The target is a polyketide cyclase from Archaea.

Target sequence: MPKLERTIDIAASQDKVWQIIDDDDNYPKWNIVVNEVTKLGEGNYFFKTNVGDITSTRIETNAPESLAATQEGSPMTSLGYILKPKGDIIEATIWTEFDDANQETILGIAGEMLLKSLKKYAEHLESGGNPDEFNKK

Starting minibinder sequence: SERARRDFFRSLQRFVRFLKDLGNPDADGIEFDRGVEALAADPDATQAEIDRQLRNLERYVRKLDAREEAQ

Predicted complex (target, then binder):
């Protein structure tokens, strides 16, 4: 199964970045593709996104280092985040598994956009910014 | 497979619409959108033609990123 990953440096604490990625109920606040979320159960979420409706099931949570989910309705059949400390900043990696090799370019770009969304919000919070004043666009 | 091909083009078309909604399309964006539509309608599209549209996608995304950084 094809897999890709992308990485970004985030100037925020690991705990702050972890709390963002672990809180699926809040994804619409920061995630550029997610417009709405509905909790279906523990670790089960329905996302309305700009690229289609997705049902997500959490399959791994290793706080505060990594998490992974499977996704139904998405070309990304699974998706995860890995956080590594890098001095005073965090190296955040997004990875995805997908069936169709032709999806690689689209999904690589999407992964970079998701990481930029995460970085923008995490650094907003790290600087003391008000979550209610954040503009993810 | 034919199902995988249809799913790929559906995903690509949705992603193009998403990118257009993030910014105003210019002449390159309009041409890119037309190229994707034509390719999706062609049952005999080659991998080389698909790869060309994927390169056009990358070019368009880089253009959007450059405009964002300039603001």
């Amino acid at each position: 199964m094809p897999k890709l990953e992308r990485t970004i440096d985030i100037a925020a604490s690991q705990d702050k970045v972890w709390q963002i990625i672990d809180d699926d109920d809040n994804y619409p606040k920061w995630n550029i593709v997610v417009n709405e979320v509905t909790k279906l159960g523990e670790g089960n979420y329905f996302f309305k996104t700009n690229v289609g409706d997705i049902t997500s099931t959490r399959i791994e949570t290793n706080a505060p280092e990594s998490l992974a989910a499977t996704q139904e309705g998405s070309p990304m059949t699974s998706l995860g985040y890995i956080l590594k400390p890098k001095g005073d900043i965090i190296e955040a990696t997004i990875w995805t598994e997908f069936d169709d090799a032709n999806q690689e370019t689209i999904l690589g770009i999407a992964g970079e956009m998701l990481l930029k969304s995460l970085k923008k919000y995490a650094e907003h919070l790290e600087s003391g910014g008000n979550p209610d004043e954040f503009n993810k666009k | 497979s034919e199902r995988a091909r249809r799913d790929f083009f559906r995903s690509l078309q949705r992603f193009v619409r998403f990118l257009k909604d993030l910014g105003n399309p210019d002449a390159d964006g309009i041409e890119f959108d037309r190229g994707v539509e034509a390719l999706a309608a062609d049952p005999d599209a080659t991998q080389a033609e698909i790869d060309r549209q994927l390169r056009n996608l990358e070019r368009y995304v880089r253009k959007l990123d450059a405009r964002e950084e300039a603001q």

All structures and outcomes described here are computed, with a prediction rather than an assay deciding how each variant fares.

The first variant carries F8Y, and its predicted affinity for the target worsens sharply. In the starting design, which serves as the template until a variant betters it, F8 lies in helix 1 and rests against target residues N102, Q103 and I106. With tyrosine there, the binder can no longer be placed reliably. The residues differ only by a hydroxyl, which suggests that the site lacks either the room or a hydrogen-bonding partner for it.

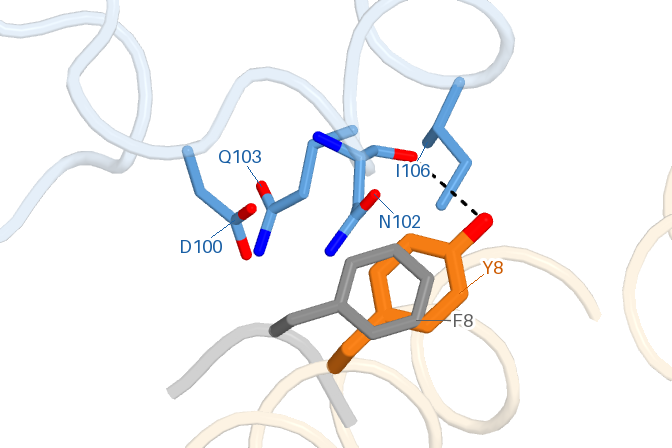
F8Y beside target D100, N102, Q103 and I106, with the old side chain in gray, the new one in orange and target residues in blue. Only one of the repeated predictions is pictured each time, with dashes for its possible hydrogen bonds; some don't hold up in repeat predictions, and the text doesn't count them.

In the presence of L57F, modelled binding appears greatly diminished. L57, in helix 3 of the binder, meets the aliphatic side chains of target I106 and I109. The variant yields no dependable pose, so the cause must be inferred: a larger, rigid ring may fit these isoleucines less well than leucine does.

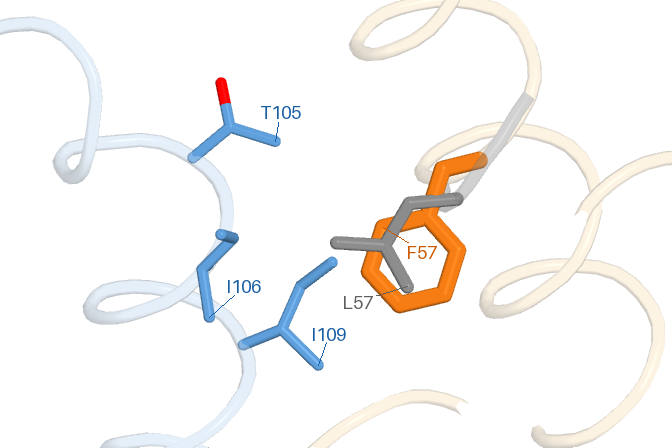
L57F with target T105, I106 and I109.

The computed binding call for F8P is a large loss, and the arrangement of the complex becomes uncertain. Proline removes the ring that covers target N102, Q103 and I106. It also lacks the backbone amide hydrogen that helices rely on, so lost packing and a distorted helix 1 could both contribute.

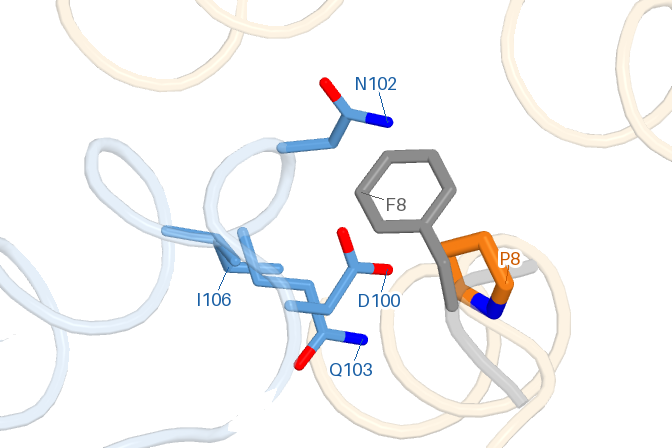
F8P with target D100, N102, Q103 and I106.

With F8G, predicted affinity falls steeply, and no trustworthy binding mode emerges. Glycine offers no side chain to target N102, Q103 or I106 and tends to loosen a helix. Taken with tyrosine and proline, it suggests that this position favors the size and nonpolar character of phenylalanine on a stable helical backbone.

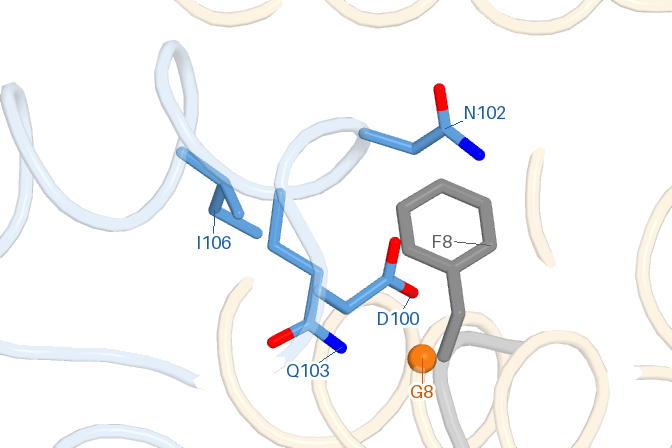
F8G with target D100, N102, Q103 and I106.

When the binder carries F18Y, binding appears much weaker in the prediction. In the template, F18 of helix 1 sits among target I32, V33, N50 and M113, where loops and a helix form a largely nonpolar patch. The variant has no well-defined placement. Burying a hydroxyl here may cost its interactions with water without offering anything in return.

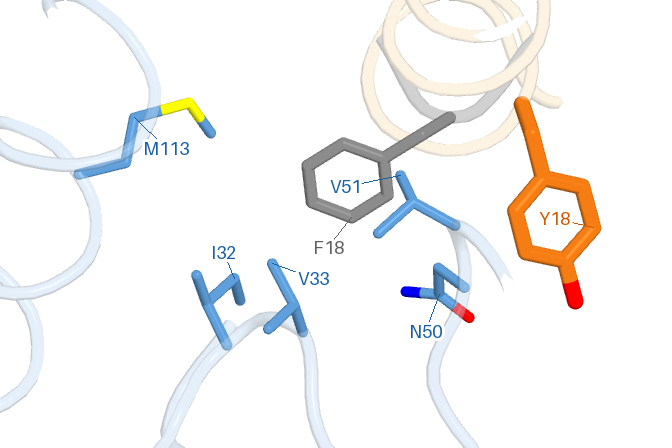
F18Y, with the variant laid onto the template's pose, beside target I32, V33, N50, V51 and M113.

For L19F, the predicted result is a large loss of binding. L19 in helix 1 touches target M113, which binder F15 and F18 also contact. No reliable complex is obtained after the swap, and a plausible reading is that another ring overcrowds the space around the methionine.

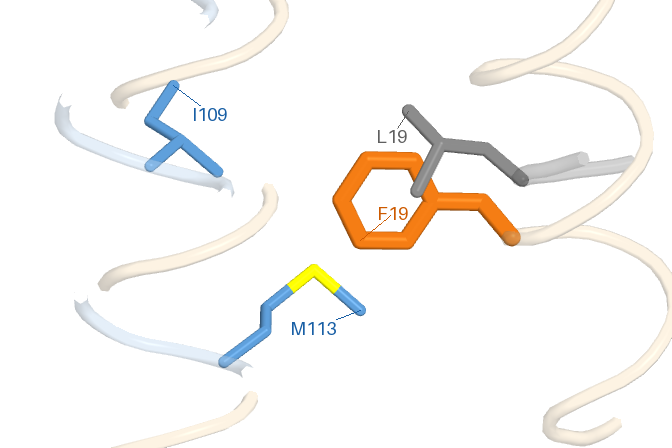
L19F with target I109 and M113.

The next variant introduces I50N, and expected affinity worsens greatly. I50 in helix 3 only grazes target N102, yet with asparagine the binder's position is unresolved. So slight a contact does not explain the result. The isoleucine may instead support the binder's own fold, a role that a polar amide would fill poorly.

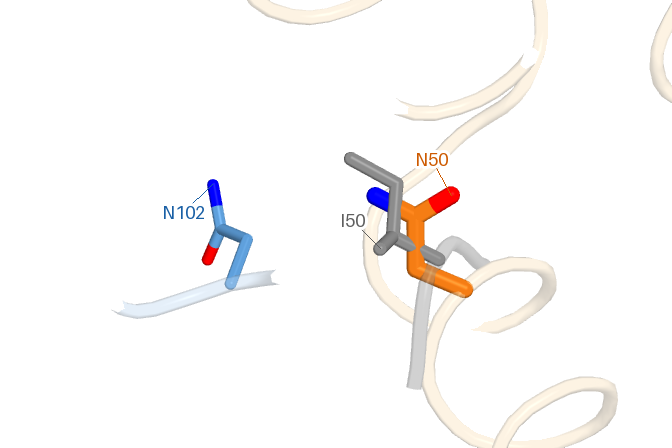
I50N with target N102.

With Q47S in place, computed binding appears strongly reduced. Q47 in helix 3 donates or accepts a hydrogen bond with target N102, whereas the serine variant settles into no credible pose. Serine is also polar but is much shorter, and it probably cannot span the same distance.

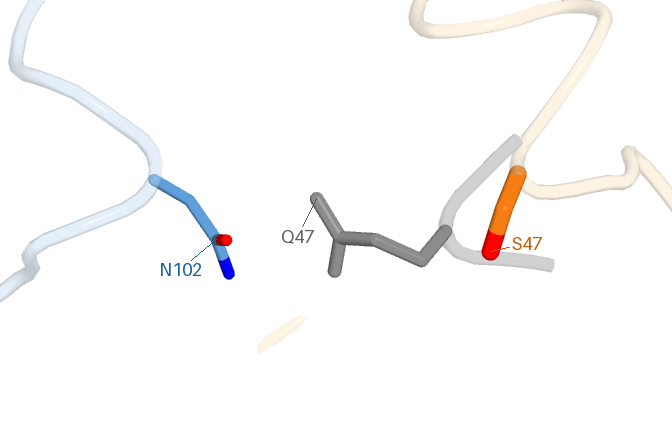
Q47S with target N102.

The modelled binding call for D65I is a loss. D65 in helix 3 forms a salt bridge with target K116, while isoleucine lies against that lysine and makes a backbone hydrogen bond to it. Elsewhere, binder R62 gains a salt bridge with target E112, and binder E58 loses contact with target T105. The new interactions apparently fail to repay those given up, suggesting that K116 is better served by an opposite charge.

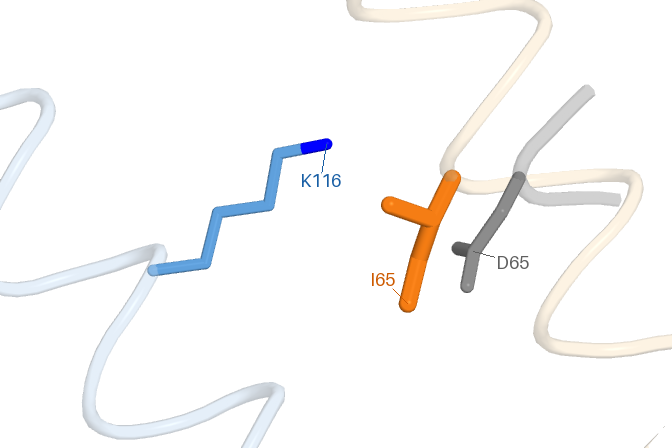
D65I with target K116.

On making F15L, predicted affinity drops far below that of the template. F15 in helix 1 spans target I106, I109, A110 and M113, the hydrophobic middle of the site. Leucine leaves the complex without a reliable geometry. Although still nonpolar, it is smaller and presumably cannot cover this surface as the flat ring does.

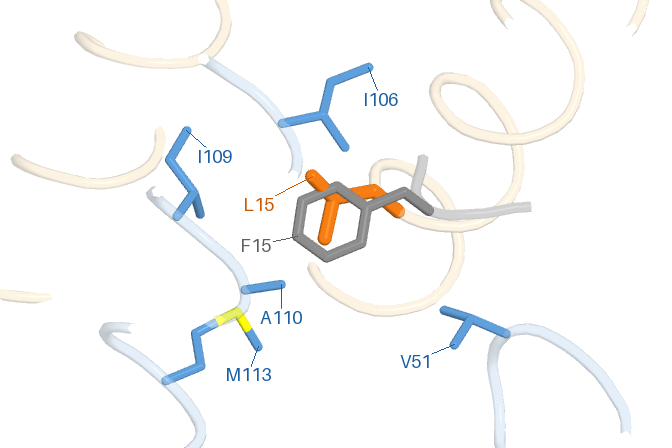
F15L with target V51, I106, I109, A110 and M113.

In the presence of A4L, modelled binding appears enhanced. A4, near the start of helix 1, scarcely reaches target D100, whereas leucine packs against this loop residue. Leucine cannot pair with the aspartate's charge, so the benefit probably comes from added surface contact at the rim of the site. A4L is carried forward in the template.

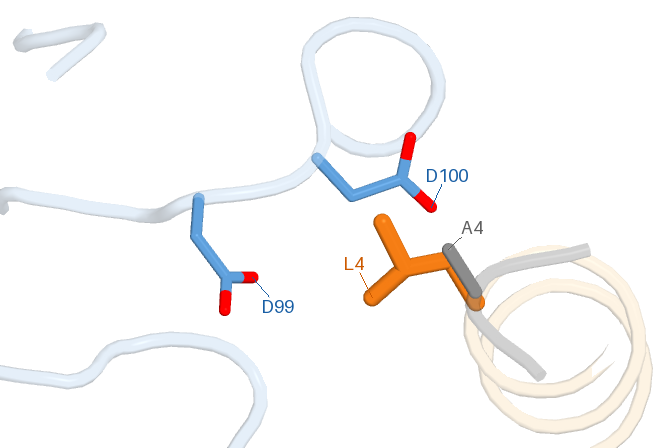
A4L with target D99 and D100.

The computed call for R62H is essentially no change in binding. In the updated template, R62 of helix 3 forms a salt bridge with target E112, but the shorter, mostly neutral histidine makes no lasting contact. Binder L4 also loses its packing against target D100, and binder E68 its salt bridge with target K120. These charge pairs seem to contribute little, though the contacts do not explain why losing the L4 packing is tolerated. The template keeps R62.

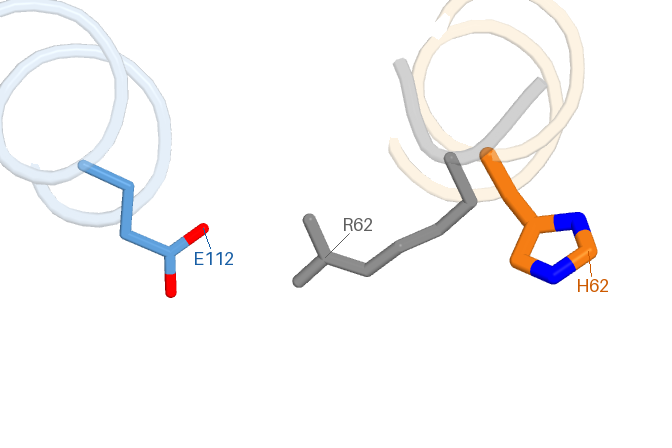
R62H with target E112.

With D33E, predicted affinity improves greatly. Position 33 lies in helix 2 of the binder, and neither aspartate nor glutamate there engages the target consistently. The only contact change is the loss of the salt bridge between binder E68 and target K120, which does not account for the gain. Glutamate keeps the charge and generally suits helices better, so it may stabilize the binder's fold. The template now carries A4L+D33E.

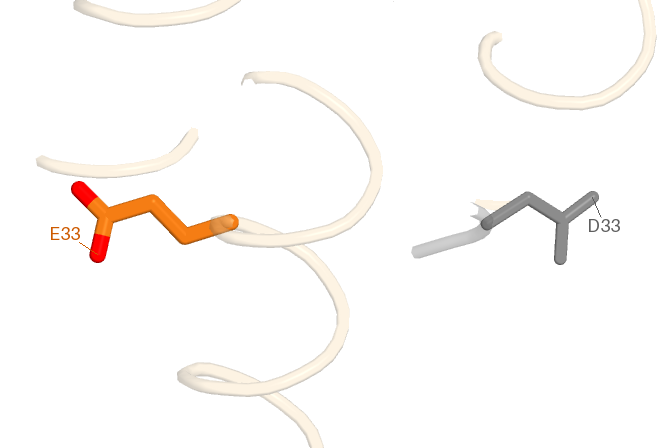
D33E, with the old binder laid onto the new pose and no target residue near enough to draw.

When Q47Y is added to this template, binding appears much diminished in the model. The hydrogen bond from binder Q47 to target N102 disappears, and tyrosine finds no stable contact in its place. Binder E68 regains its salt bridge with target K120 without rescuing the variant. Since both small serine and bulky tyrosine fare badly, glutamine's particular reach and amide group probably matter.

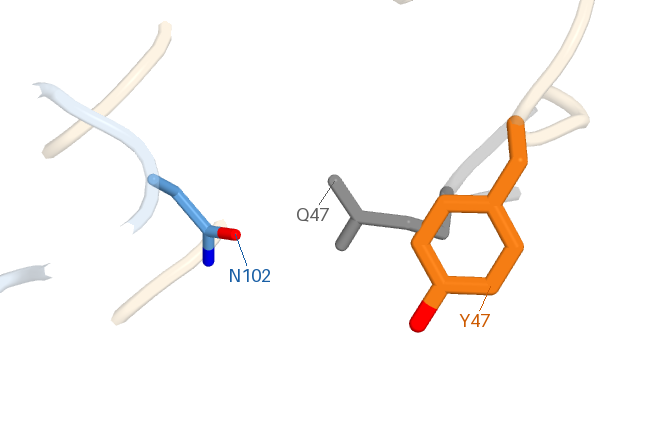
Q47Y with target N102.

For L57F, now made on the A4L+D33E template, the predicted binding call is a large loss. Phenylalanine contacts target I106 and I109 as leucine does, but binder S11 loses its hydrogen bond to target Q103, and binder L54 parts from target T105. Target E112 gains a salt bridge with binder R62 while also lying close to the like charge of binder D65. The ring seems to shift the wider interface, consistent with the poor fit inferred for the same swap earlier.

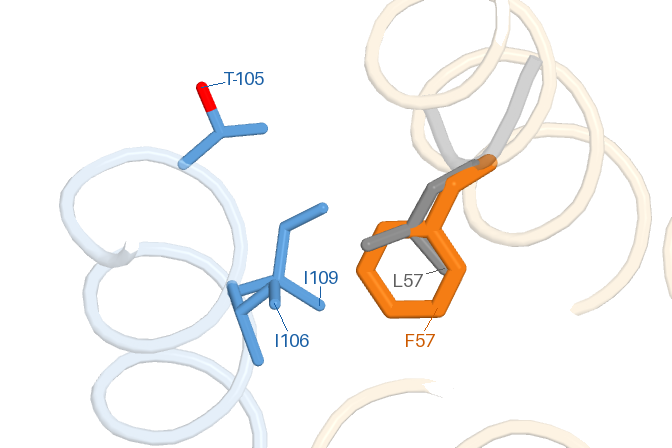
L57F on the A4L+D33E template, with target T105, I106 and I109.

With D7E, expected affinity is roughly maintained. Either acid at this helix 1 position only brushes target Q103, and binder F8 loses its contact with that glutamine at little apparent cost. Exchanging aspartate for glutamate is therefore not a general route to improvement, and the swap is not retained.

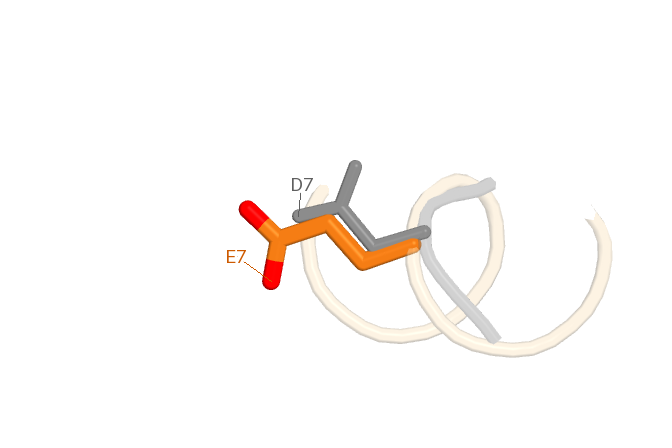
D7E, with no target residue near enough to draw.

The best design overall is A4L+D33E, which has a confidently modelled interface and is predicted to bind far better than the starting design.

Final sequence: SERLRRDFFRSLQRFVRFLKDLGNPDADGIEFERGVEALAADPDATQAEIDRQLRNLERYVRKLDAREEAQ

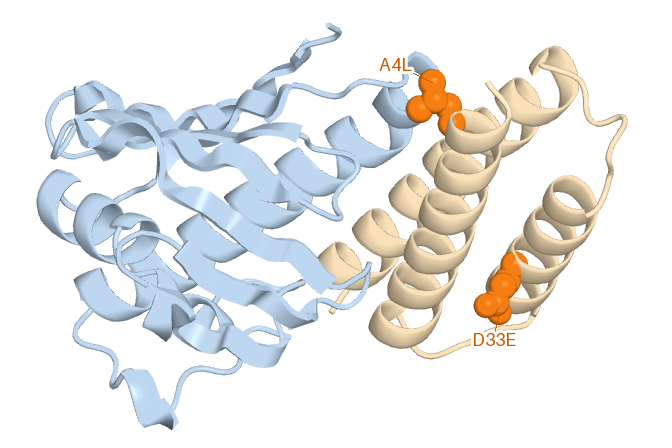
The whole final complex, with the target in pale blue, the binder in pale orange and the side chains of A4L+D33E as orange spheres.

The predictions favor a binder that covers the target's hydrophobic surface with closely fitted side chains from helices 1 and 3. Phenylalanine is preferred at binder position 8 against target N102, Q103 and I106, at 15 across target I106, I109, A110 and M113, and at 18 among target I32, V33, N50 and M113. Leucine is preferred at 19 and 57. Binder L12, R14, L22, L54, E58 and V61 complete the packing, although no swap tests them.

Around this core, the predictions favor binder Q47 hydrogen-bonded to target N102, binder D65 paired with target K116, and binder L4 reaching target D100. They also favor E33 and I50 in the binder, perhaps for the sake of its fold, while positions 7 and 62 tolerate the swaps tried. They argue against adding hydroxyls at 8 or 18, removing the rings at 8 or 15, introducing rings at 19 or 57, placing a polar amide at 50, and giving up the polar partners of target N102 and K116.